How can one binder satisfy a surface where charged groups sit beside aromatic rings? Charges need partners or water, whereas rings favor close nonpolar packing. That is the problem posed by this site on a GGDEF domain-containing protein from Gammaproteobacteria.

Target sequence: MDSNKQPVLGENSAVLAENELLLRQRDFLLQLRLMDKVLLQSIANSDNSINFCDRLVKQVWALFPAVVRPCLFWCDKDLTSWRILNYLDWPECCSSGAGEVAHPPKSLVTFVASPSRQFGFENNLSSRLDWADWSDVIQSYQLDECALVSVQDSHGGWLTLGLFSSECSVTEEEHFYRWAIEQVLHSVDDWVRAMLNRQSMDVILQETTDKETGLLLPHAFNNAIDMMLKDARRYFQRLAFVTVFVKSNVDVAELKHLSDTLTSTLRDNDLLARTDEREFVMAMRIAQLDDGLIVARKIESALLAADPAQIAALNEGVSIGVSFYPEQASHNRLYITSKAAAEAVTEKTGYRLELYGQFVKNIEDAYSL

The starting design is a helical minibinder of 76 residues: MDIEKLEKIVKEFFEDLEKNFKSFKEKLEETIKKAKSGSDEASLKRELDDIIDNFMDQLNFIVFPFQDKLRILLRQ

Computed backbone of the complex, before any changes:
Amino acid sequence: MDSNKQPVLGENSAVLAENELLLRQRDFLLQLRLMDKVLLQSIANSDNSINFCDRLVKQVWALFPAVVRPCLFWCDKDLTSWRILNYLDWPECCSSGAGEVAHPPKSLVTFVASPSRQFGFENNLSSRLDWADWSDVIQSYQLDECALVSVQDSHGGWLTLGLFSSECSVTEEEHFYRWAIEQVLHSVDDWVRAMLNRQSMDVILQETTDKETGLLLPHAFNNAIDMMLKDARRYFQRLAFVTVFVKSNVDVAELKHLSDTLTSTLRDNDLLARTDEREFVMAMRIAQLDDGLIVARKIESALLAADPAQIAALNEGVSIGVSFYPEQASHNRLYITSKAAAEAVTEKTGYRLELYGQFVKNIEDAYSL
Amino acid sequence: MDIEKLEKIVKEFFEDLEKNFKSFKEKLEETIKKAKSGSDEASLKRELDDIIDNFMDQLNFIVFPFQDKLRILLRQ
Repeated sequence: MDSNKQPVLGENSAVLAENELLLRQRDFLLQLRLMDKVLLQSIANSDNSINFCDRLVKQVWALFPAVVRPCLFWCDKDLTSWRILNYLDWPECCSSGAGEVAHPPKSLVTFVASPSRQFGFENNLSSRLDWADWSDVIQSYQLDECALVSVQDSHGGWLTLGLFSSECSVTEEEHFYRWAIEQVLHSVDDWVRAMLNRQSMDVILQETTDKETGLLLPHAFNNAIDMMLKDARRYFQRLAFVTVFVKSNVDVAELKHLSDTLTSTLRDNDLLARTDEREFVMAMRIAQLDDGLIVARKIESALLAADPAQIAALNEGVSIGVSFYPEQASHNRLYITSKAAAEAVTEKTGYRLELYGQFVKNIEDAYSL
Repeated sequence: MDIEKLEKIVKEFFEDLEKNFKSFKEKLEETIKKAKSGSDEASLKRELDDIIDNFMDQLNFIVFPFQDKLRILLRQ
């Protein structure tokens, strides 16, 4: 090891900085390989393109925690109908019901329409007229830069990933993140193309249920909950929103049995969807808070009564979280809050309700203060 | 029944209602002022819908907790 040499000061410092960069680049490429494994497994498991997109976004978050914010856009072949697929990660000012975008940034539209560029790189977003439609979110999240990659579907639509970030004032960090972002753009281009060749996004977005489970697809659930919220807002209704998290992976063979078990706890007008390999969401109208407790206990009882030979994934346990409208006034808030309540469960299988910032097992516990 | 606790619950309820109605009025007045200075029809409709939705969300968040507090008080 020659790290102890003391040549001219500037030369020794430059060699040490170069070695640190190379090690950091190596570590990043190892993380990228893990992302590739997750995306390969998604394709190999015949996941639909919507579930693939959700995994892609989560993997980008893991590669760039607190540095890069991913936004995944879908648009039709004519570039007139735009949607944010991960709209729950973004402020409500970016999109309306089910992620629909009335006014996509003009620079984004131009990028997708321009076949001569593989990747887009944009800076100074806060001062640009062609990003003015997003000025509120750009200011709120202090976004300054984005990188874009777009892949065309077999039916002519476009899936576009935007990687948004704040301005980096340190030159060495800027060089690393620019390099790292380019690696991700290449990897995303490859995997999205492979997925879209397997299943058209345009086709799957027209379906409402997963054929294997009978559960709502995420976009159909999102449309339905947005309608339930609109009704509840205008007609003085109360809602419960439930997140169910299974603590181990659910095999394809077990998925149908688990889905049937959860469906058995619901009424005709209640909503149920799978949002991740281990995560299910439900929404229902209720008359009072006690009804949310009853629903949580019903789900817990059904999962505890399930045959372990049919659903081995339940052996590690299940966490159930409940949030309420009007206490949480949006789909995003309902979901985030119910998920936080599920995460607060300490027992192997159990539930929590979120009320007034507390995670409780009984309604009265929220008022004993 | 604790009458002092009942009085507090009722007072807070009406105070919250007054704040919500005041906020609703102010936002509507601002939107009307903007419309007179030449806002397009689609933008105006979206802004009015958002103001109404927020007012209704806040109204629900005032009414339902008031009912819950009364229900709990009556059990004691």

All structures and binding effects here are computed, not measured, and may be mistaken. Each step makes one or more replacements in the current lead, the best binder so far, and is judged against it. Replacements lie in the binder's second helix unless noted.

## Step 1: D53E, M56Q, L59M and F64Y

With these four replacements, predicted affinity falls, and the starting design remains the lead. There, binder D53 forms a salt bridge with target R234, while M56, L59 and F64 gather around target F236. The variant cannot be placed reliably, so its contacts are unknown. Adding polar groups at positions 56 and 64 may disturb a nonpolar cluster, but no single replacement can be blamed.

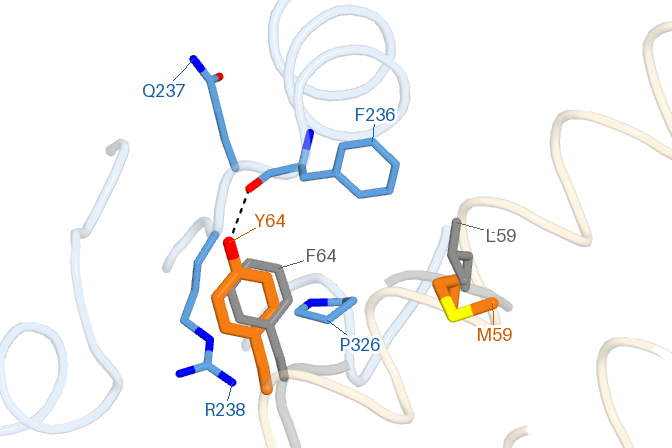
F64Y and L59M near target F236, Q237, R238 and P326, with old side chains in gray, new ones in orange and target residues in blue. Throughout, dashed lines are the polar contacts of just the one model drawn; only those that persist from model to model count as bonds in the text.

## Step 2: D57Y and D68E

This pair ranks worse and is dropped. In the lead, binder D57 pairs with target R233 and hydrogen-bonds to target Y325, while binder D68 pairs with target R238. Tyrosine removes one charge, and glutamate moves the other outward. Either could matter, and there is no dependable structure to distinguish them.

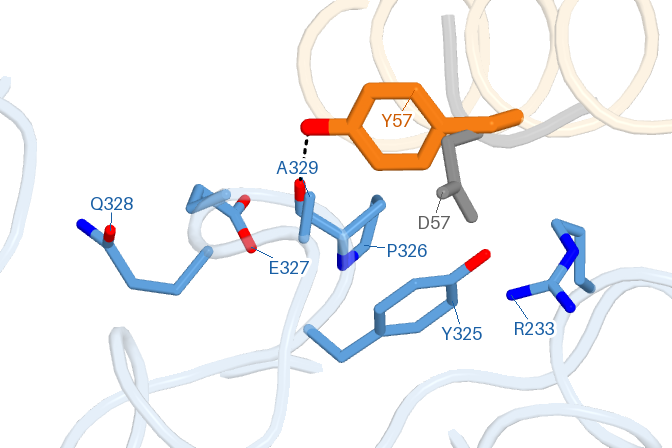
D57Y with target R233, Y325, A329 and neighboring residues.

## Step 3: D53N

D53N is predicted to be tolerated, with no clear gain, so the lead stays. Asparagine still rests against target R233 but gives up the salt bridge to R234. Contacts appear elsewhere, including binder I9 against target L369. The lost bridge may be worth little, or the new contacts may offset it.

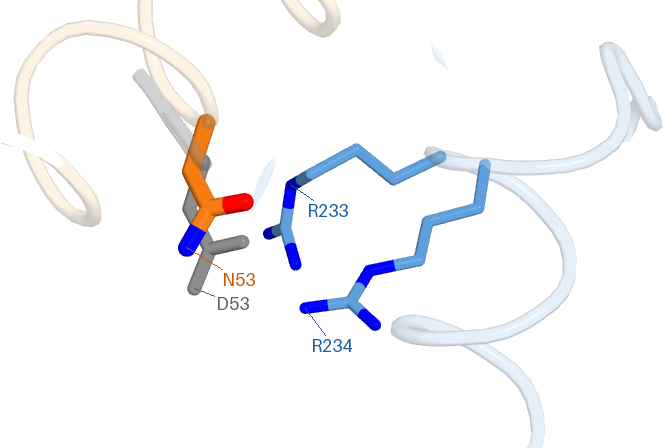
D53N beside target R233 and R234.

## Step 4: D57S

D57S is expected to reduce affinity and is not kept. The aspartate it removes engages target R233, Y325 and A329. The variant's binding geometry is uncertain, but serine is short and cannot form a salt bridge. Tyrosine in step 2 also lacks the charge, consistent with a need for carboxylate here.

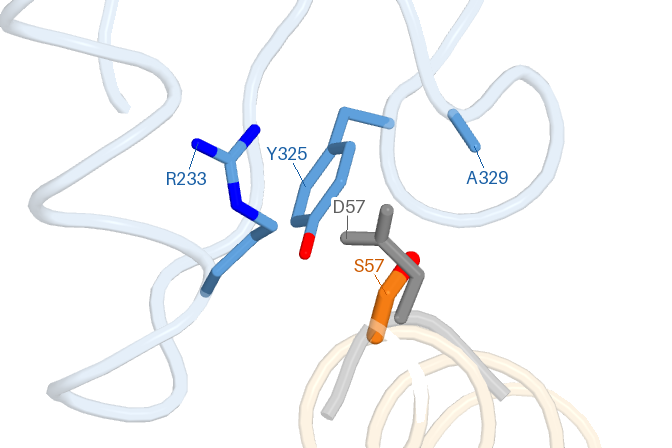
D57S among target R233, Y325 and A329.

## Step 5: K69L and R75K

Predicted affinity rises with K69L and R75K, and both are carried forward. Binder K69 has no lasting target contact, whereas leucine settles against target Y367 and L369. At binder position 75, lysine retains arginine's salt bridge to target E364 but lacks the one to D290 in this model. The added nonpolar packing is a plausible cause, although neither replacement is tested alone.

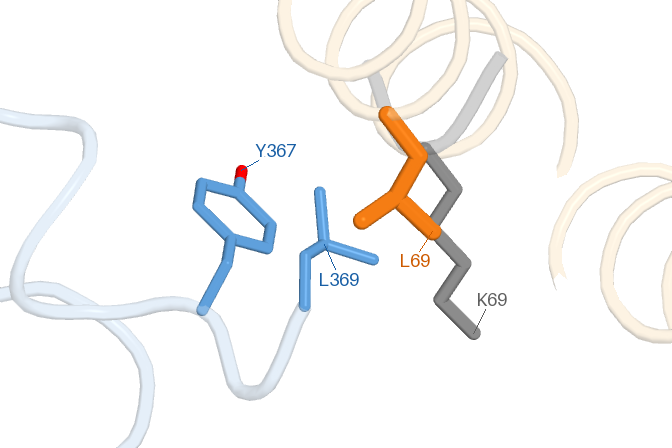
K69L beside target Y367 and L369.

## Step 6: N60E and L69R

This variant is expected to be a much weaker binder and is discarded. In the lead, binder N60 hydrogen-bonds to the backbone of target R233 and to Y325, and lies against F236 and P326. Binder L69 covers target Y367 and L369. No trustworthy arrangement emerges for the variant, but both replacements bring charge to largely nonpolar surroundings, where shedding water is probably costly.

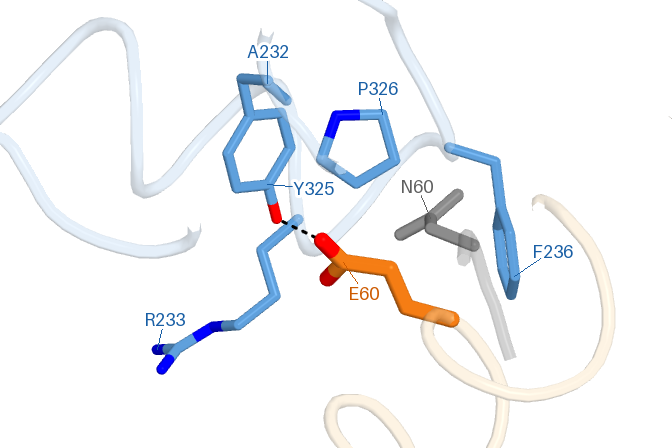
N60E among target A232, R233, F236, Y325 and P326.

## Step 7: K5E and R71E

Reversing these two charges leaves predicted affinity about the same, and the lead is unchanged. In the binder's first helix, E5 lies more fully against target L369 than lysine does. Binder position 71 only grazes target Q288 with either side chain, and binder K75 loses its bridge to target E364. The replaced positions seem too peripheral for their charges to matter much, though opposing effects could cancel.

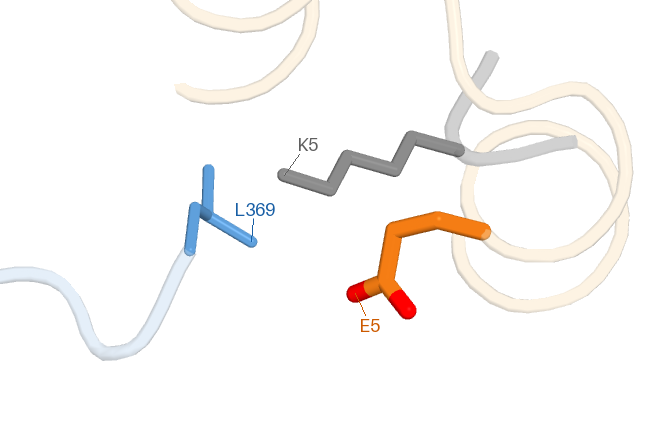
K5E next to target L369.

## Step 8: P65H

P65H ranks far better and becomes the current lead. Proline only brushes target R238, E327 and Y356. Histidine hydrogen-bonds to target Y356 and packs against both Y356 and Y367, although binder N60 loses its hydrogen bond to target Y325. This lone replacement earns the credit, probably because a compact polar ring suits both the ring and the hydroxyl of tyrosine. Removing proline may also steady the helix.

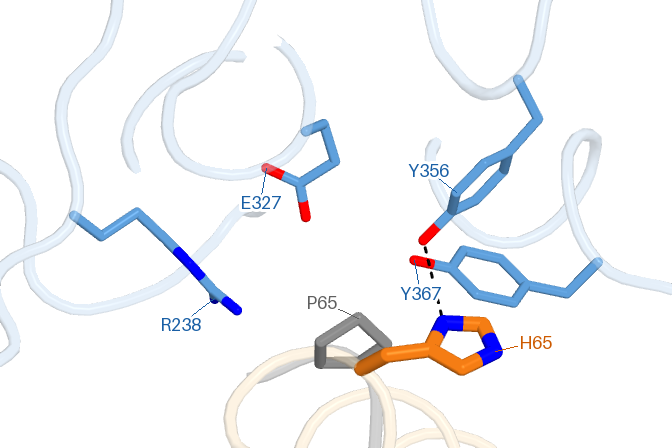
P65H with target R238, E327, Y356 and Y367.

## Step 9: S43R and N60M

The ranking hardly moves with S43R and N60M, so the pair is not adopted. Binder position 43 goes from no stable contact to a glancing one with target D133. Methionine gives up asparagine's hydrogen bond to the backbone of target R233 and spreads across R233, F236, Q237, Y325 and P326. Binder L59 meanwhile loses target F236. Broader packing may roughly repay these losses.

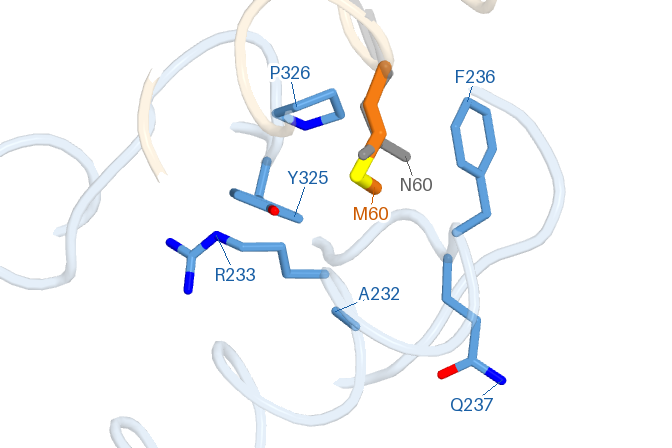
N60M among target A232, R233, F236, Q237, Y325 and P326.

## Step 10: L44F, L59F, N60M and F61A

Together these are expected to enhance affinity, and all four enter the lead. Binder F59 meets target F236, as leucine does, while M60 again trades a hydrogen bond for wider packing. Binder A61 keeps target P326 but relinquishes phenylalanine's contacts with E327 and Y356. Binder position 44 has no persistent target contact either way. A ring at 59 or extra room at 61 may complement methionine, but the contributions cannot be separated.

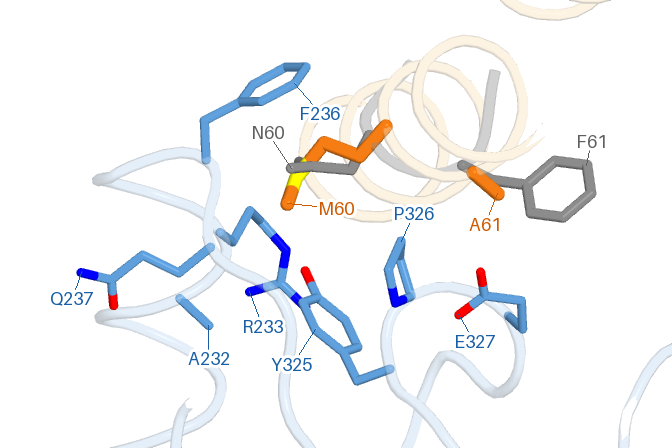
N60M and F61A near target R233, F236, Y325, P326 and E327.

## Step 11: H65W and L73Y

Predicted affinity falls sharply with this pair, and the lead stands. Tryptophan still contacts target Y356 and Y367 but lacks histidine's hydrogen bond to Y356. Binder Y73 loses leucine's faint contact with target L369. Other contacts present in the current lead also vanish: binder R71, I72 and K75 with target Q288, E364 and D290, respectively. The larger ring at 65 may displace this end of the helix, though L73Y could contribute.

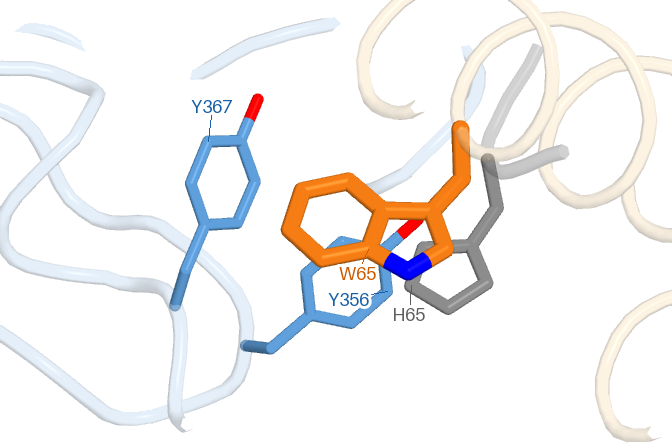
H65W beside target Y356 and Y367.

## Step 12: D68N

D68N is predicted to be severely damaging and is rejected. Asparagine keeps the contact with target L289 and gains a hydrogen bond to Y367, but the salt bridge to R238 disappears. Binder K75 also loses its bridge to target D290. Because aspartate and asparagine are nearly the same size, charge is the likely explanation, even with the target's negative E327 nearby. Compare step 3, where the same chemical change at another position has little effect.

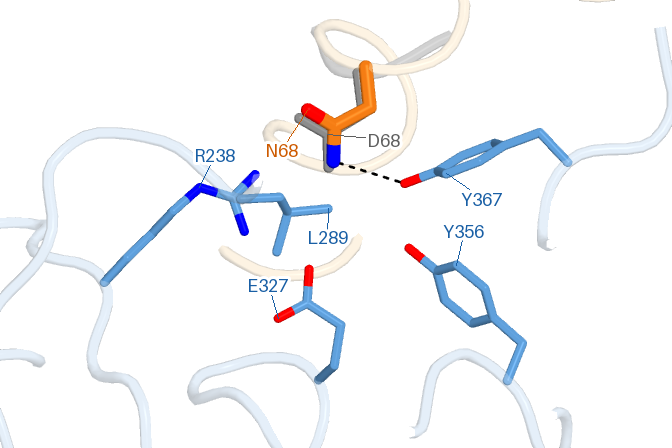
D68N among target R238, L289, E327, Y356 and Y367.

## Step 13: D53Y and L69F

These aromatic replacements rank far worse, and neither is retained. Binder D53, which in the current lead forms a salt bridge with target R233, gives way to a tyrosine that merely lies against it. Binder F69 reaches the same target residues as leucine, Y367 and L369, while binder K75 parts from target D290. Since neutralizing position 53 is tolerated in step 3, albeit in an earlier lead, bulk at either position may matter more than lost charge.

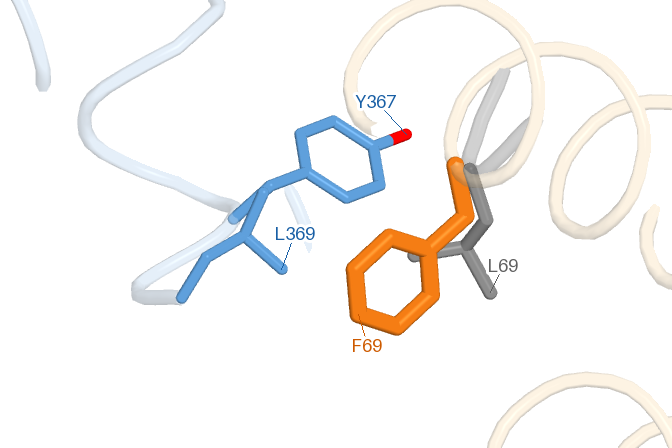
L69F next to target Y367 and L369.

## Step 14: R46Q, V63L, H65R and D68E

This combination is expected to be a weaker binder, so the lead holds. Binder R65 stays against target Y356 but loses histidine's hydrogen bond and its contact with Y367. Binder E68 touches target L289 and Y367 without bridging to R238. L63 loosens the binder's contact with target F236, although M56 gains one, and Q46 loses a marginal contact with target H103. With step 2, this suggests that reach matters alongside charge at position 68, but D68E is never isolated.

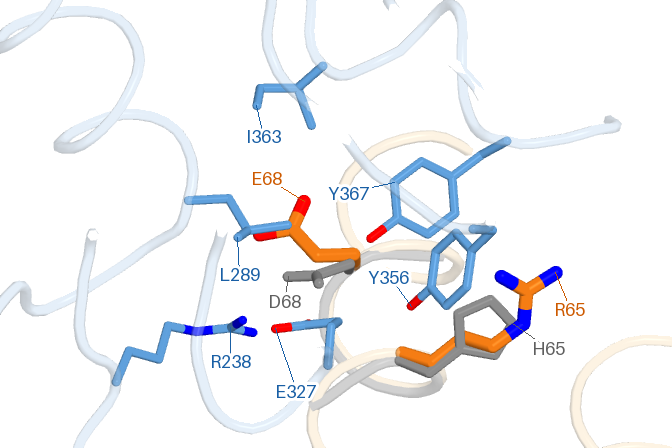
D68E and H65R with target R238, L289, E327, Y356, I363 and Y367.

## Step 15: V63I and F64M

V63I and F64M lower predicted affinity and are set aside. In the lead, binder V63 and F64 both lean on target F236, and neither new side chain does. M64 keeps target R238 and P326 and adds a backbone hydrogen bond with R238, but loses Q237. Binder R71 and K75 also lose their links to target Q288 and E364. A flat ring may cover this patch better than a flexible chain, although V63I may share responsibility.

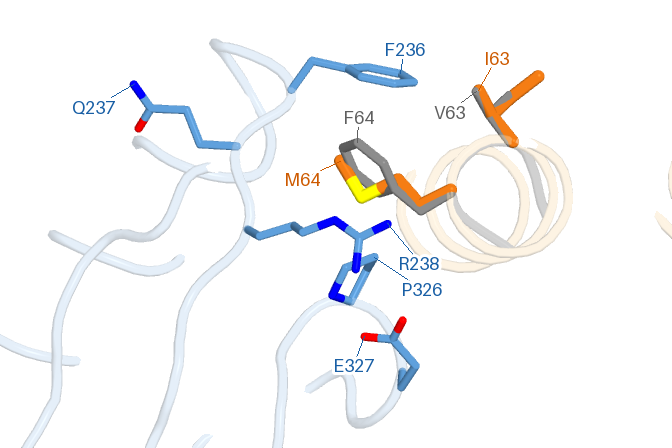
F64M and V63I near target F236, Q237, R238, P326 and E327.

## The resulting design

The best design comes from step 10 and ranks far better than the start. It carries L44F, L59F, N60M, F61A, P65H, K69L and R75K.

Final sequence: MDIEKLEKIVKEFFEDLEKNFKSFKEKLEETIKKAKSGSDEASFKRELDDIIDNFMDQFMAIVFHFQDLLRILLKQ

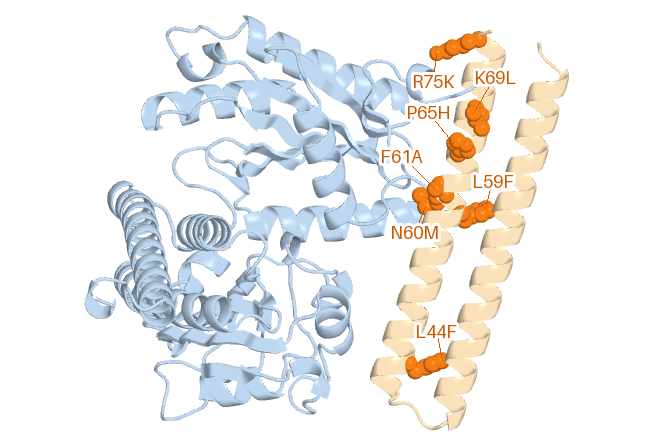
The final complex, with the target in pale blue, the binder in pale orange and side chains that differ from the start as orange spheres.

## What this target wants

The predictions favor a helix that alternates polar anchors with nonpolar packing. The clearest evidence, from single replacements, supports binder aspartates at 57 and 68, facing target R233 and R238, and histidine at 65, against target Y356 and Y367.

Combined replacements give less direct support for nonpolar binder residues F59, M60, V63 and F64 around target F236, and for L69 against target Y367 and L369. Alanine is accommodated at binder position 61, and lysine at 75 reaches target D290 and E364. Binder positions 5, 43 and 71 appear permissive, and 53 accepts asparagine in the starting design.

The predictions argue against removing the charge at binder position 57 or 68. More tentatively, they disfavor adding charge at 60 or 69, placing larger side chains at 53, 65, 68 or 69, and giving up the packing on target F236.